# Nanobody substitutions against a Thioclava DUF924 protein

The target is a DUF924 family protein from Thioclava, or possibly one domain of it.

Target sequence: MEQIANITGFWCAQMGPERWFGEDGDLDEEMRRRFARLWRKARVGTLDGWLESAQGAWALIILLDQMPRHMFRAAPEAWAAEAQALDMAHVATARGYDLQVAGPLRQFFYFPYIHAEDPVAQAHGVALFRDRMPEGSVLDARLRQAVIARFGRFPWRNEIIGRRSTEEEARFLWNGGHALLRQGEEMSITLPAATISREDQF

Starting nanobody, numbered sequentially along the chain: EVQLVESGGGLVQAGGSLGLSCSASGLTFSEYFMGWYRQAPGKQREFVARINNIGYLSYADTVKGRFTISRDNAKNTVYLQMNSLKPEDTAVYYCSSFTTKLNYYWGQGTLVTVSS

Modelled complex:
Amino acid sequence: MEQIANITGFWCAQMGPERWFGEDGDLDEEMRRRFARLWRKARVGTLDGWLESAQGAWALIILLDQMPRHMFRAAPEAWAAEAQALDMAHVATARGYDLQVAGPLRQFFYFPYIHAEDPVAQAHGVALFRDRMPEGSVLDARLRQAVIARFGRFPWRNEIIGRRSTEEEARFLWNGGHALLRQGEEMSITLPAATISREDQF
Amino acid sequence: EVQLVESGGGLVQAGGSLGLSCSASGLTFSEYFMGWYRQAPGKQREFVARINNIGYLSYADTVKGRFTISRDNAKNTVYLQMNSLKPEDTAVYYCSSFTTKLNYYWGQGTLVTVSS
Repeated sequence: MEQIANITGFWCAQMGPERWFGEDGDLDEEMRRRFARLWRKARVGTLDGWLESAQGAWALIILLDQMPRHMFRAAPEAWAAEAQALDMAHVATARGYDLQVAGPLRQFFYFPYIHAEDPVAQAHGVALFRDRMPEGSVLDARLRQAVIARFGRFPWRNEIIGRRSTEEEARFLWNGGHALLRQGEEMSITLPAATISREDQF
Repeated sequence: EVQLVESGGGLVQAGGSLGLSCSASGLTFSEYFMGWYRQAPGKQREFVARINNIGYLSYADTVKGRFTISRDNAKNTVYLQMNSLKPEDTAVYYCSSFTTKLNYYWGQGTLVTVSS
């Protein structure tokens, strides 16, 4: 309970949307200092009891899916817990915990689906964003789905995890592929009158 | 449709104060994060302040101690009180509501000019 509140307080007070999807080396270091040991406990199932509440499940998913992307930037550990986070998200959504969390915090239950290198998980994540988040919220999910549909994986991870890129993936990366997708170059998406904000750090 | 409408911008002398407001419609206001961003000519839009739906506040370092964000859920309105204004605060101020990654709602902006 105290550690659940520590994660929630850090994520909501010190981070917020302006930092969730950005890069800040000092904040990365503070997060490692405070939460890396807790992350290692989560990896071996020690914190699975947190799944007994919406708040606990939310914090566990932040710890497994979100915090490693900051704590272990440019290292394989950034994505090492993603399969576990997806399992937790699936349990949480099946229990309706996502629906107990209002507003922008709800989307964190859905990120593990669109982070998965699996087209079935991607399709489920797109549906959750489309059906359970405000109109226009599906943009990032559809951009990631398109990458998985094209390559079966996220090519920008290849070098970091020791995975050889194909020629097509190398051309995609050389052309700044994921940055182009963040700019909304998927032509089937009509942007609303409100402008989109580009915060993709991956 | 979500609409965010800013008001309260204008010309003010350095060291002065100005209050901005943003009226929101088309969303369940109490459940959303509300914030202020600003963009000076030729510069990138930058974060100023945010108030989330569960009581957390955040400020850019450049405005901390001088600016105060607040919300009135009964009026669907977010406020930015700006004190001790400096010429560097000159910008178009945008009301915002964060929804998901890559997706914000934005107002049209209100110009604040701080003369020396």

All structures and binding effects described here are computed, not measured.

## Design 1: Phe33Ser/Tyr105His

Q: The binder's Phe33, in CDR1, rests against target Pro17, Trp20, Pro104 and Leu105, while its Tyr105, in CDR3, only grazes target Glu135. Would Phe33Ser/Tyr105His likely compromise the binder's hold?

A: Yes, a weaker hold is predicted, and the starting design remains the reference. No reliable bound arrangement emerges. Serine is probably too small and polar to cover the nonpolar patch under Phe33, though the two substitutions are not separated here.

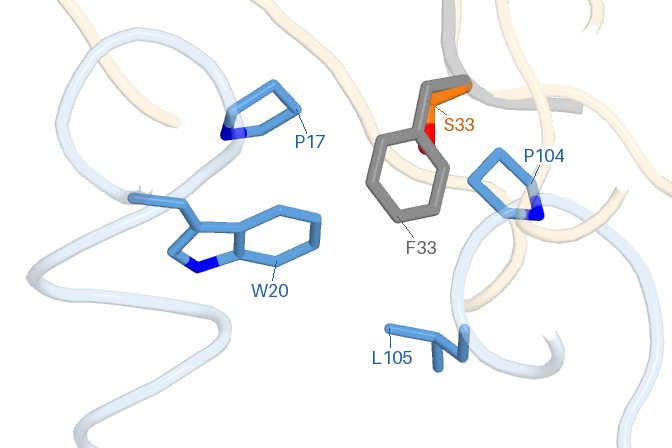
Phe33Ser laid onto the earlier design's pose, with the old side chain in gray, the new one in orange and target Pro17, Trp20, Pro104 and Leu105 in blue. Throughout, dashed lines are the polar contacts of just the one model drawn; a bond that most other predictions lack is treated as absent in the text.

## Design 2: Glu31Trp

Q: Glu31, in the binder's CDR1, touches only target Ala102. Is the Glu31Trp variant worth pursuing for binding?

A: Yes, it is predicted to bind far better and becomes the reference. Trp31 spreads across target Ala102, Gly103, Pro104, Met133 and Pro134. Its broad indole ring probably suits this largely nonpolar surface better than a carboxylate does. The binder's CDR3 also adjusts: Thr99 and Asn103 gain contacts along target Pro134 to Gly136, although Lys101 loses a backbone hydrogen bond to target Gln107.

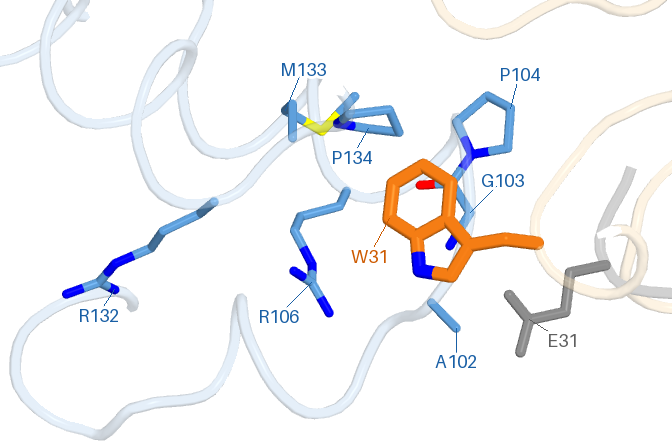
Glu31Trp with target Ala102, Gly103, Pro104, Met133 and Pro134.

## Design 3: Asn103Glu/Tyr104Ala

Q: In the binder's CDR3, Asn103 hydrogen-bonds to the backbone of target Glu135 and lies against Gly136, while Tyr104 brushes target Pro17. Does Asn103Glu/Tyr104Ala render the binder less effective?

A: Yes, it is predicted to be much less effective, and neither substitution is kept. Glu103 touches target Gly136 and Ser137, bonding to the latter's backbone. Ala104 makes no lasting contact, and the binder's Phe98 loses target Phe21. Added negative charge near target Glu135 and Asp140 could be costly, as could removing a ring that may support the loop.

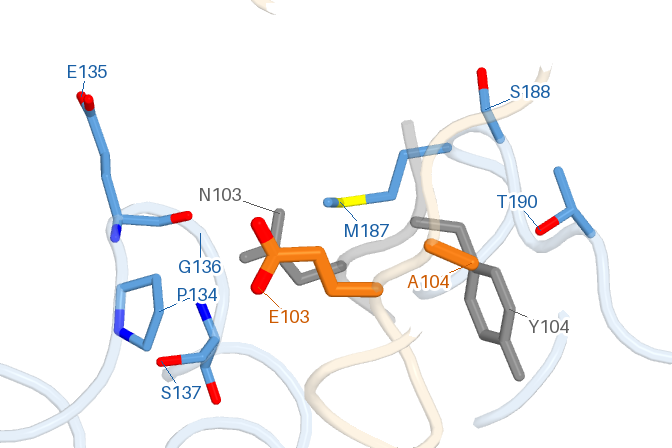
Asn103Glu/Tyr104Ala with target Pro134, Glu135, Gly136 and Ser137.

## Design 4: Tyr32Ser/Tyr56Trp

Q: The binder's Tyr32, in CDR1, leans on target Pro134, and its Tyr56, in CDR2, meets Gly9 and Cys12 on a target helix. Would Tyr32Ser/Tyr56Trp likely loosen the binder's grip?

A: Yes, the predicted loss is large, so the reference stands. The complex cannot be modelled with confidence. Serine gives up a ring against proline, and tryptophan may crowd the helix, but either or both could be responsible.

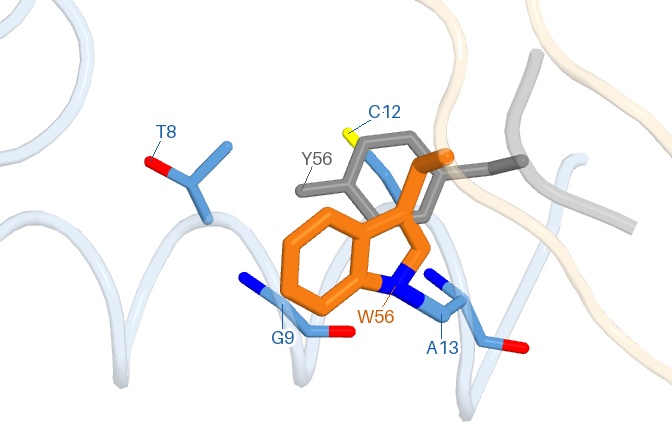
Tyr56Trp with target Thr8, Gly9, Cys12 and Ala13.

## Design 5: Trp31His

Q: The binder's Trp31 bridges two target loop segments, Ala102 to Pro104 and Met133 to Pro134. Is the Trp31His variant worth pursuing for binding?

A: No, predicted binding is far worse, and tryptophan stays. His31 reaches only target Ala102, as glutamate did. The binder shifts, and its Thr99 and Asn103 lose the contacts that came with Trp31. Imidazole seems too small and polar to span both segments.

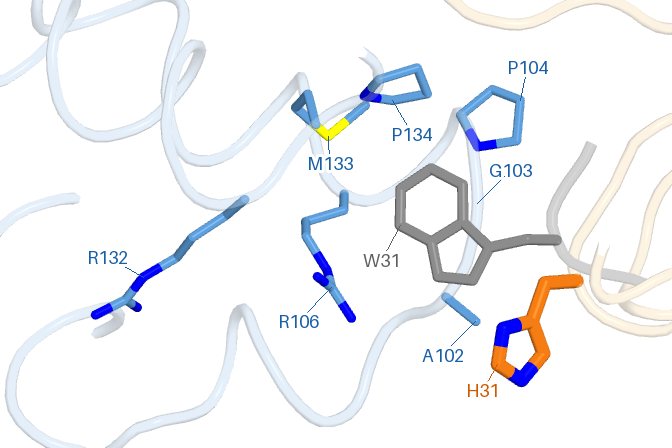
Trp31His with target Ala102, Gly103, Pro104, Met133 and Pro134.

## Design 6: Phe98Leu/Asn103Arg

Q: In the binder's CDR3, Phe98 nestles among target Pro17, Trp20, Phe21 and Pro104, and Asn103 engages target Glu135 and Gly136. Does Phe98Leu/Asn103Arg make the binder less effective?

A: Yes, markedly so in the prediction, and both substitutions are dropped. The binder finds no convincing placement. Leucine lacks a flat face for the surrounding rings, and arginine may be too long to reproduce asparagine's backbone bond. This pairing cannot show which matters more.

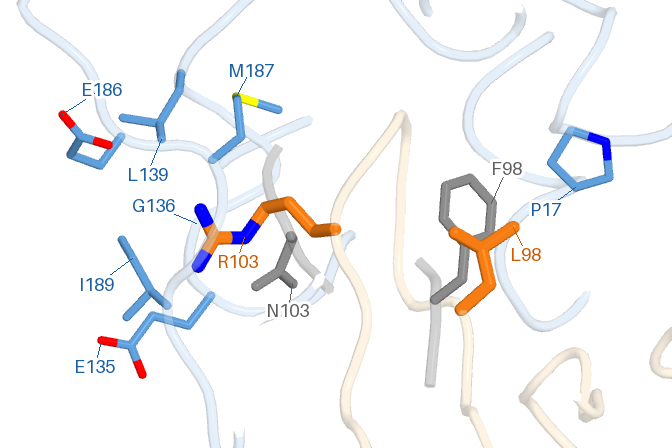
Phe98Leu/Asn103Arg with target Pro17, Glu135, Gly136 and Leu139.

## Design 7: Tyr104Leu

Q: Tyr104, in the binder's CDR3, makes only a glancing contact with target Pro17. Would Tyr104Leu likely compromise the hold on the target?

A: Yes, the hold is expected to weaken sharply, and the reference is unchanged. No dependable pose is found, which so light a contact does not explain. Tyrosine may help shape CDR3, an idea that also fits the alanine in design 3.

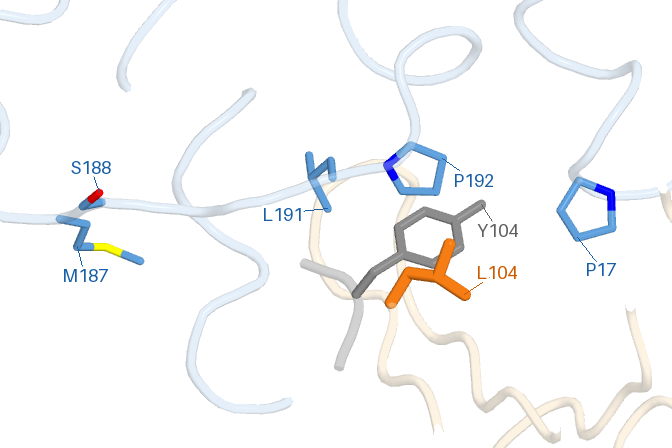
Tyr104Leu with target Pro17, Met187, Ser188, Leu191 and Pro192.

## Design 8: Tyr32Gly

Q: The binder's Tyr32 sits against target Pro134. Is Tyr32Gly worth pursuing for binding?

A: No, it is modelled to bind much worse, so tyrosine is retained. The binder's position becomes uncertain. Glycine, like serine in design 4, removes a ring that covers the proline and may brace CDR1. Its flexibility could further unsettle the neighbouring Trp31 and Phe33.

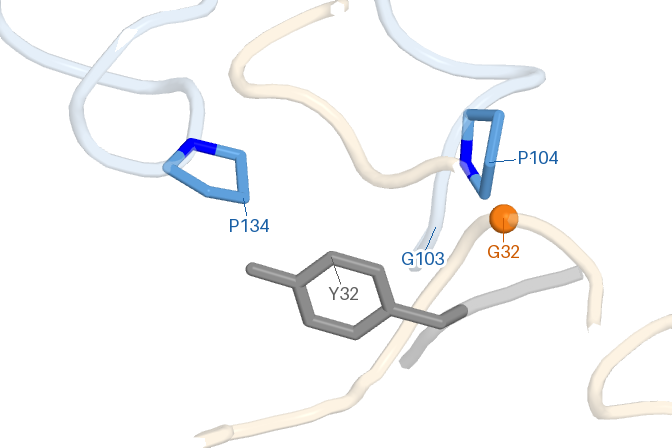
Tyr32Gly laid onto the earlier design's pose, with target Gly103, Pro104 and Pro134.

## Design 9: Arg50Leu/Ile54Asp

Q: In the binder's CDR2, Arg50 touches target Pro17 and forms a salt bridge with Glu18, while Ile54 contacts target Leu105. Does Arg50Leu/Ile54Asp render the binder less effective?

A: Yes, it is predicted to be less effective and is not carried forward. Leu50 still touches target Pro17 but cannot form the salt bridge, and Asp54 has no stable partner. The binder moves: Lys101 regains its bond to target Gln107, while Tyr32, Tyr56 and Asn103 lose contacts. Both substitutions plausibly contribute, since one removes a charge pair and the other replaces nonpolar packing with a charge.

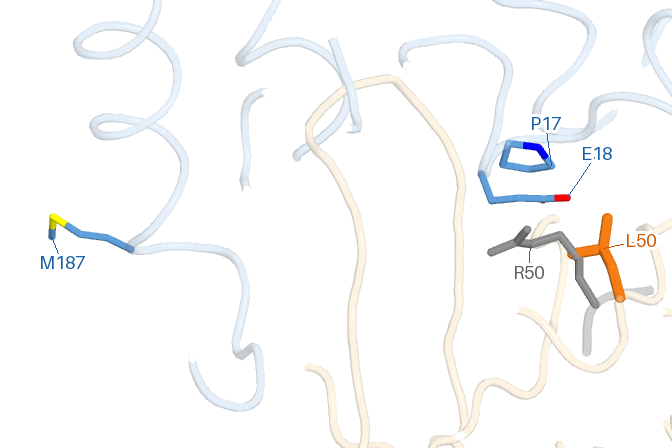
Arg50Leu with target Pro17, Glu18 and Met187.

## Design 10: Trp31Tyr

Q: The binder's Trp31 covers target Ala102, Gly103, Pro104, Met133 and Pro134. Would Trp31Tyr likely weaken the binder's hold?

A: Yes, a steep drop is predicted, and Trp31 remains. Modelling yields no trustworthy complex. Taken with glutamate and histidine, this suggests that the site needs the breadth of tryptophan's fused rings, and that aromatic character alone is insufficient.

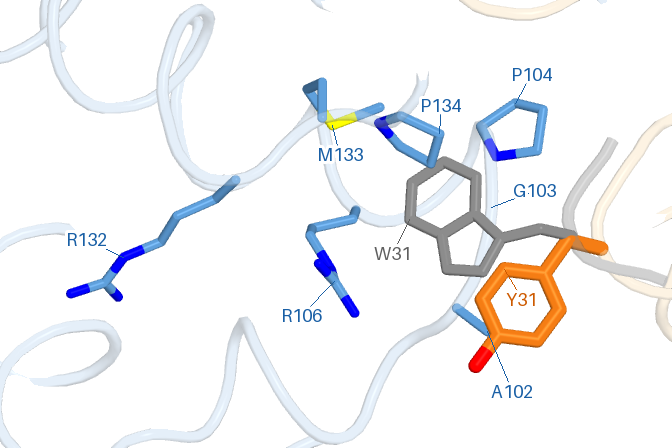
Trp31Tyr with target Ala102, Gly103, Pro104, Met133 and Pro134.

## Design 11: Thr99Asp

Q: Thr99, in the binder's CDR3, touches target Pro134 and makes a backbone hydrogen bond to target Gln107. Is the Thr99Asp variant worth pursuing?

A: No, computed binding is far poorer, and the reference stands. No well-defined pose results. Aspartate would probably be partly buried against proline, paying to shed water without a positive partner to compensate.

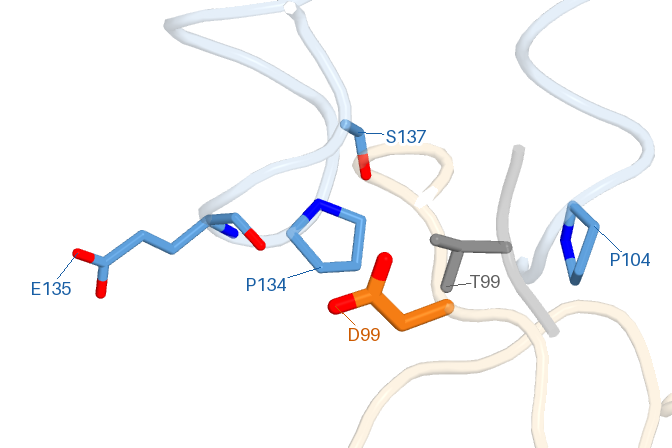
Thr99Asp laid onto the earlier design's pose, with target Pro104, Pro134, Glu135 and Ser137.

## Design 12: Phe98Tyr

Q: The binder's Phe98 contacts target Pro17, Trp20, Phe21 and Pro104. Does Phe98Tyr render the binder less effective?

A: No, it is predicted to be more effective and becomes the reference. Tyr98 keeps these contacts except Phe21 and adds a hydrogen bond to target Gln107. The pose shifts, bringing hydrogen bonds from binder Arg50, Thr100 and Lys101 to target Met15, Ser137 and Gln107, respectively. Meanwhile, binder Thr99 loses target Gln107 and Pro134, and binder Leu102 loses target Leu139. The benefit probably comes from retaining the ring while giving the glutamine a polar partner.

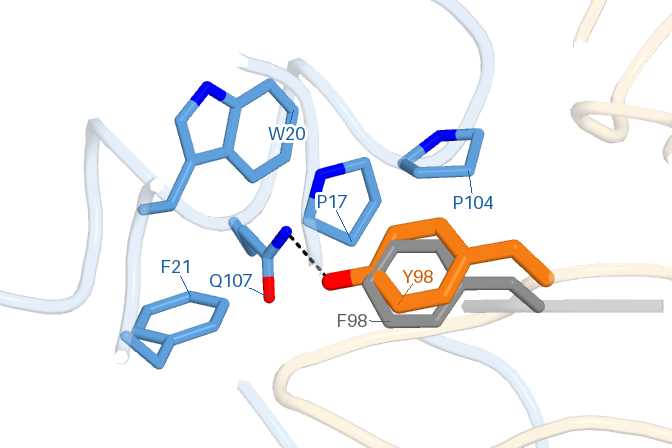
Phe98Tyr with target Pro17, Trp20, Phe21, Pro104 and Gln107.

## Design 13: Tyr98Leu

Q: The binder's Tyr98 lies against target Pro17, Trp20 and Pro104 and bonds to Gln107. Would Tyr98Leu likely compromise the hold?

A: Yes, severely according to the prediction, so Tyr98 stays. As with leucine in design 6, no credible pose appears. Leucine offers neither ring nor hydroxyl. Since phenylalanine supports a modelled complex, the ring is probably the more basic requirement.

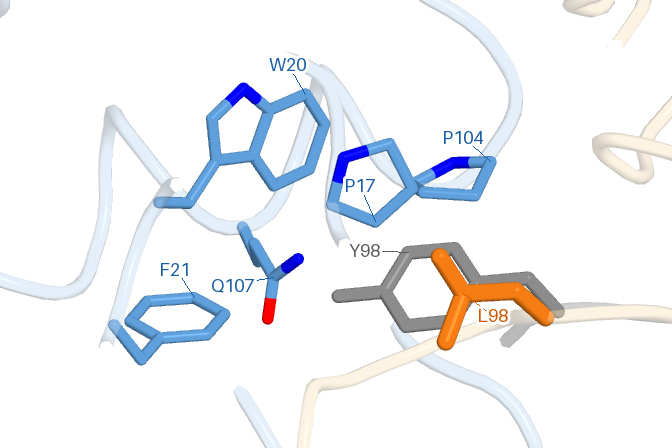
Tyr98Leu with target Pro17, Trp20, Phe21, Pro104 and Gln107.

## Design 14: Phe33Leu

Q: The binder's Phe33 spans target Pro17, Trp20, Pro104 and Leu105. Is Phe33Leu worth pursuing for binding?

A: No, it is expected to bind far worse and is set aside. Leu33 retains only target Pro104. Binder Ser58 gains a hydrogen bond to the backbone of target Cys12, but binder Tyr32, Arg50 and Thr100 each lose an interaction. Together with serine in design 1, this suggests that the patch needs a full ring to cover it.

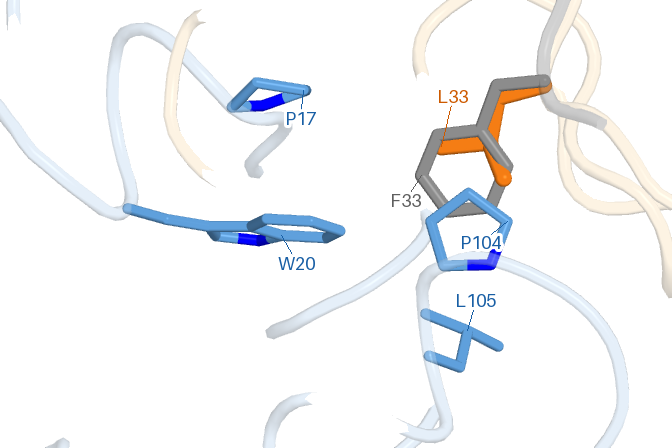
Phe33Leu with target Pro17, Trp20, Pro104 and Leu105.

## Design 15: Thr99Val/Thr100Ser

Q: In the binder's CDR3, Thr99 now just skims target Pro104, while Thr100 contacts target Gln107, Met133 and Ser137, hydrogen-bonding to the last. Does Thr99Val/Thr100Ser make the binder less effective?

A: No, predicted binding improves, and this becomes the reference. Val99 settles against target Pro134, while Ser100 keeps only the hydrogen bond to target Ser137. Nonpolar valine may suit the proline, consistent with the aspartate result, and the smaller serine may give the loop room. Neither can be credited alone.

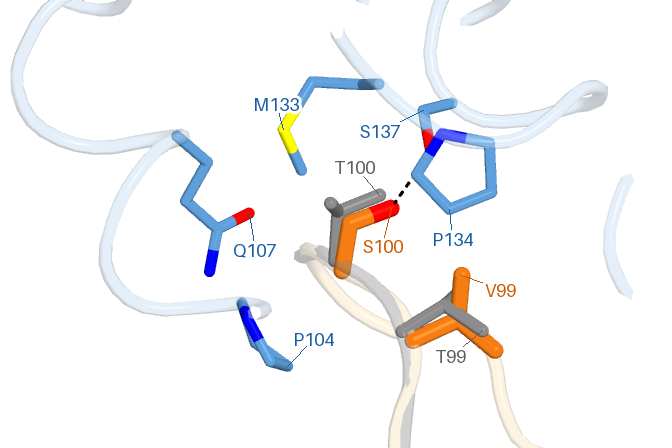
Thr99Val/Thr100Ser with target Pro104, Gln107, Met133, Pro134 and Ser137.

## What this target wants from a binder

The best design overall is design 15, carrying Glu31Trp/Phe98Tyr/Thr99Val/Thr100Ser. It is predicted to bind far better than the starting nanobody, with a confidently modelled interface.

Final sequence: EVQLVESGGGLVQAGGSLGLSCSASGLTFSWYFMGWYRQAPGKQREFVARINNIGYLSYADTVKGRFTISRDNAKNTVYLQMNSLKPEDTAVYYCSSYVSKLNYYWGQGTLVTVSS

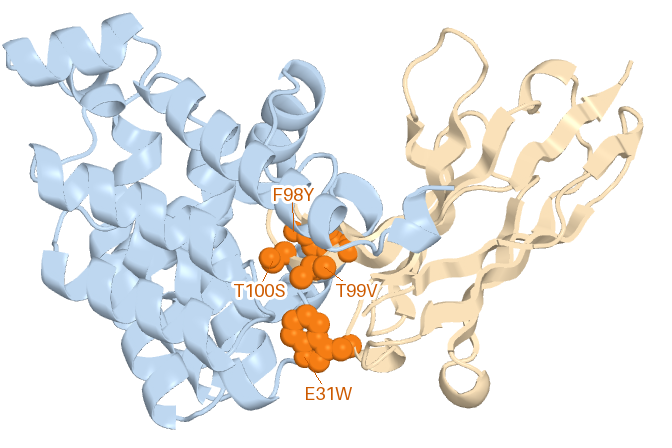
The whole final complex, with the target in pale blue, the binder in pale orange and side chains that differ from the start as orange spheres.

The predictions favor aromatic rings over the target's proline-rich surface. Binder Trp31 bridges target Pro104 and Pro134, with Tyr32 also on Pro134. Binder Phe33 and Tyr98 cover target Pro17, Trp20 and Pro104, and the tyrosine also bonds to target Gln107. The binder's Tyr104 appears worth keeping despite little direct contact.

Around this core, the evidence comes from paired substitutions and is less certain. It favors nonpolar binder residues at 54 and 99, a small hydroxyl side chain at 100 for target Ser137, and arginine at 50 for target Glu18, while retaining Tyr56 and Asn103.

The predictions argue against shrinking the binder's rings at 31, 32, 33, 98 or 104, even to another hydrophobic residue, and against placing an acidic side chain on the target's nonpolar patches.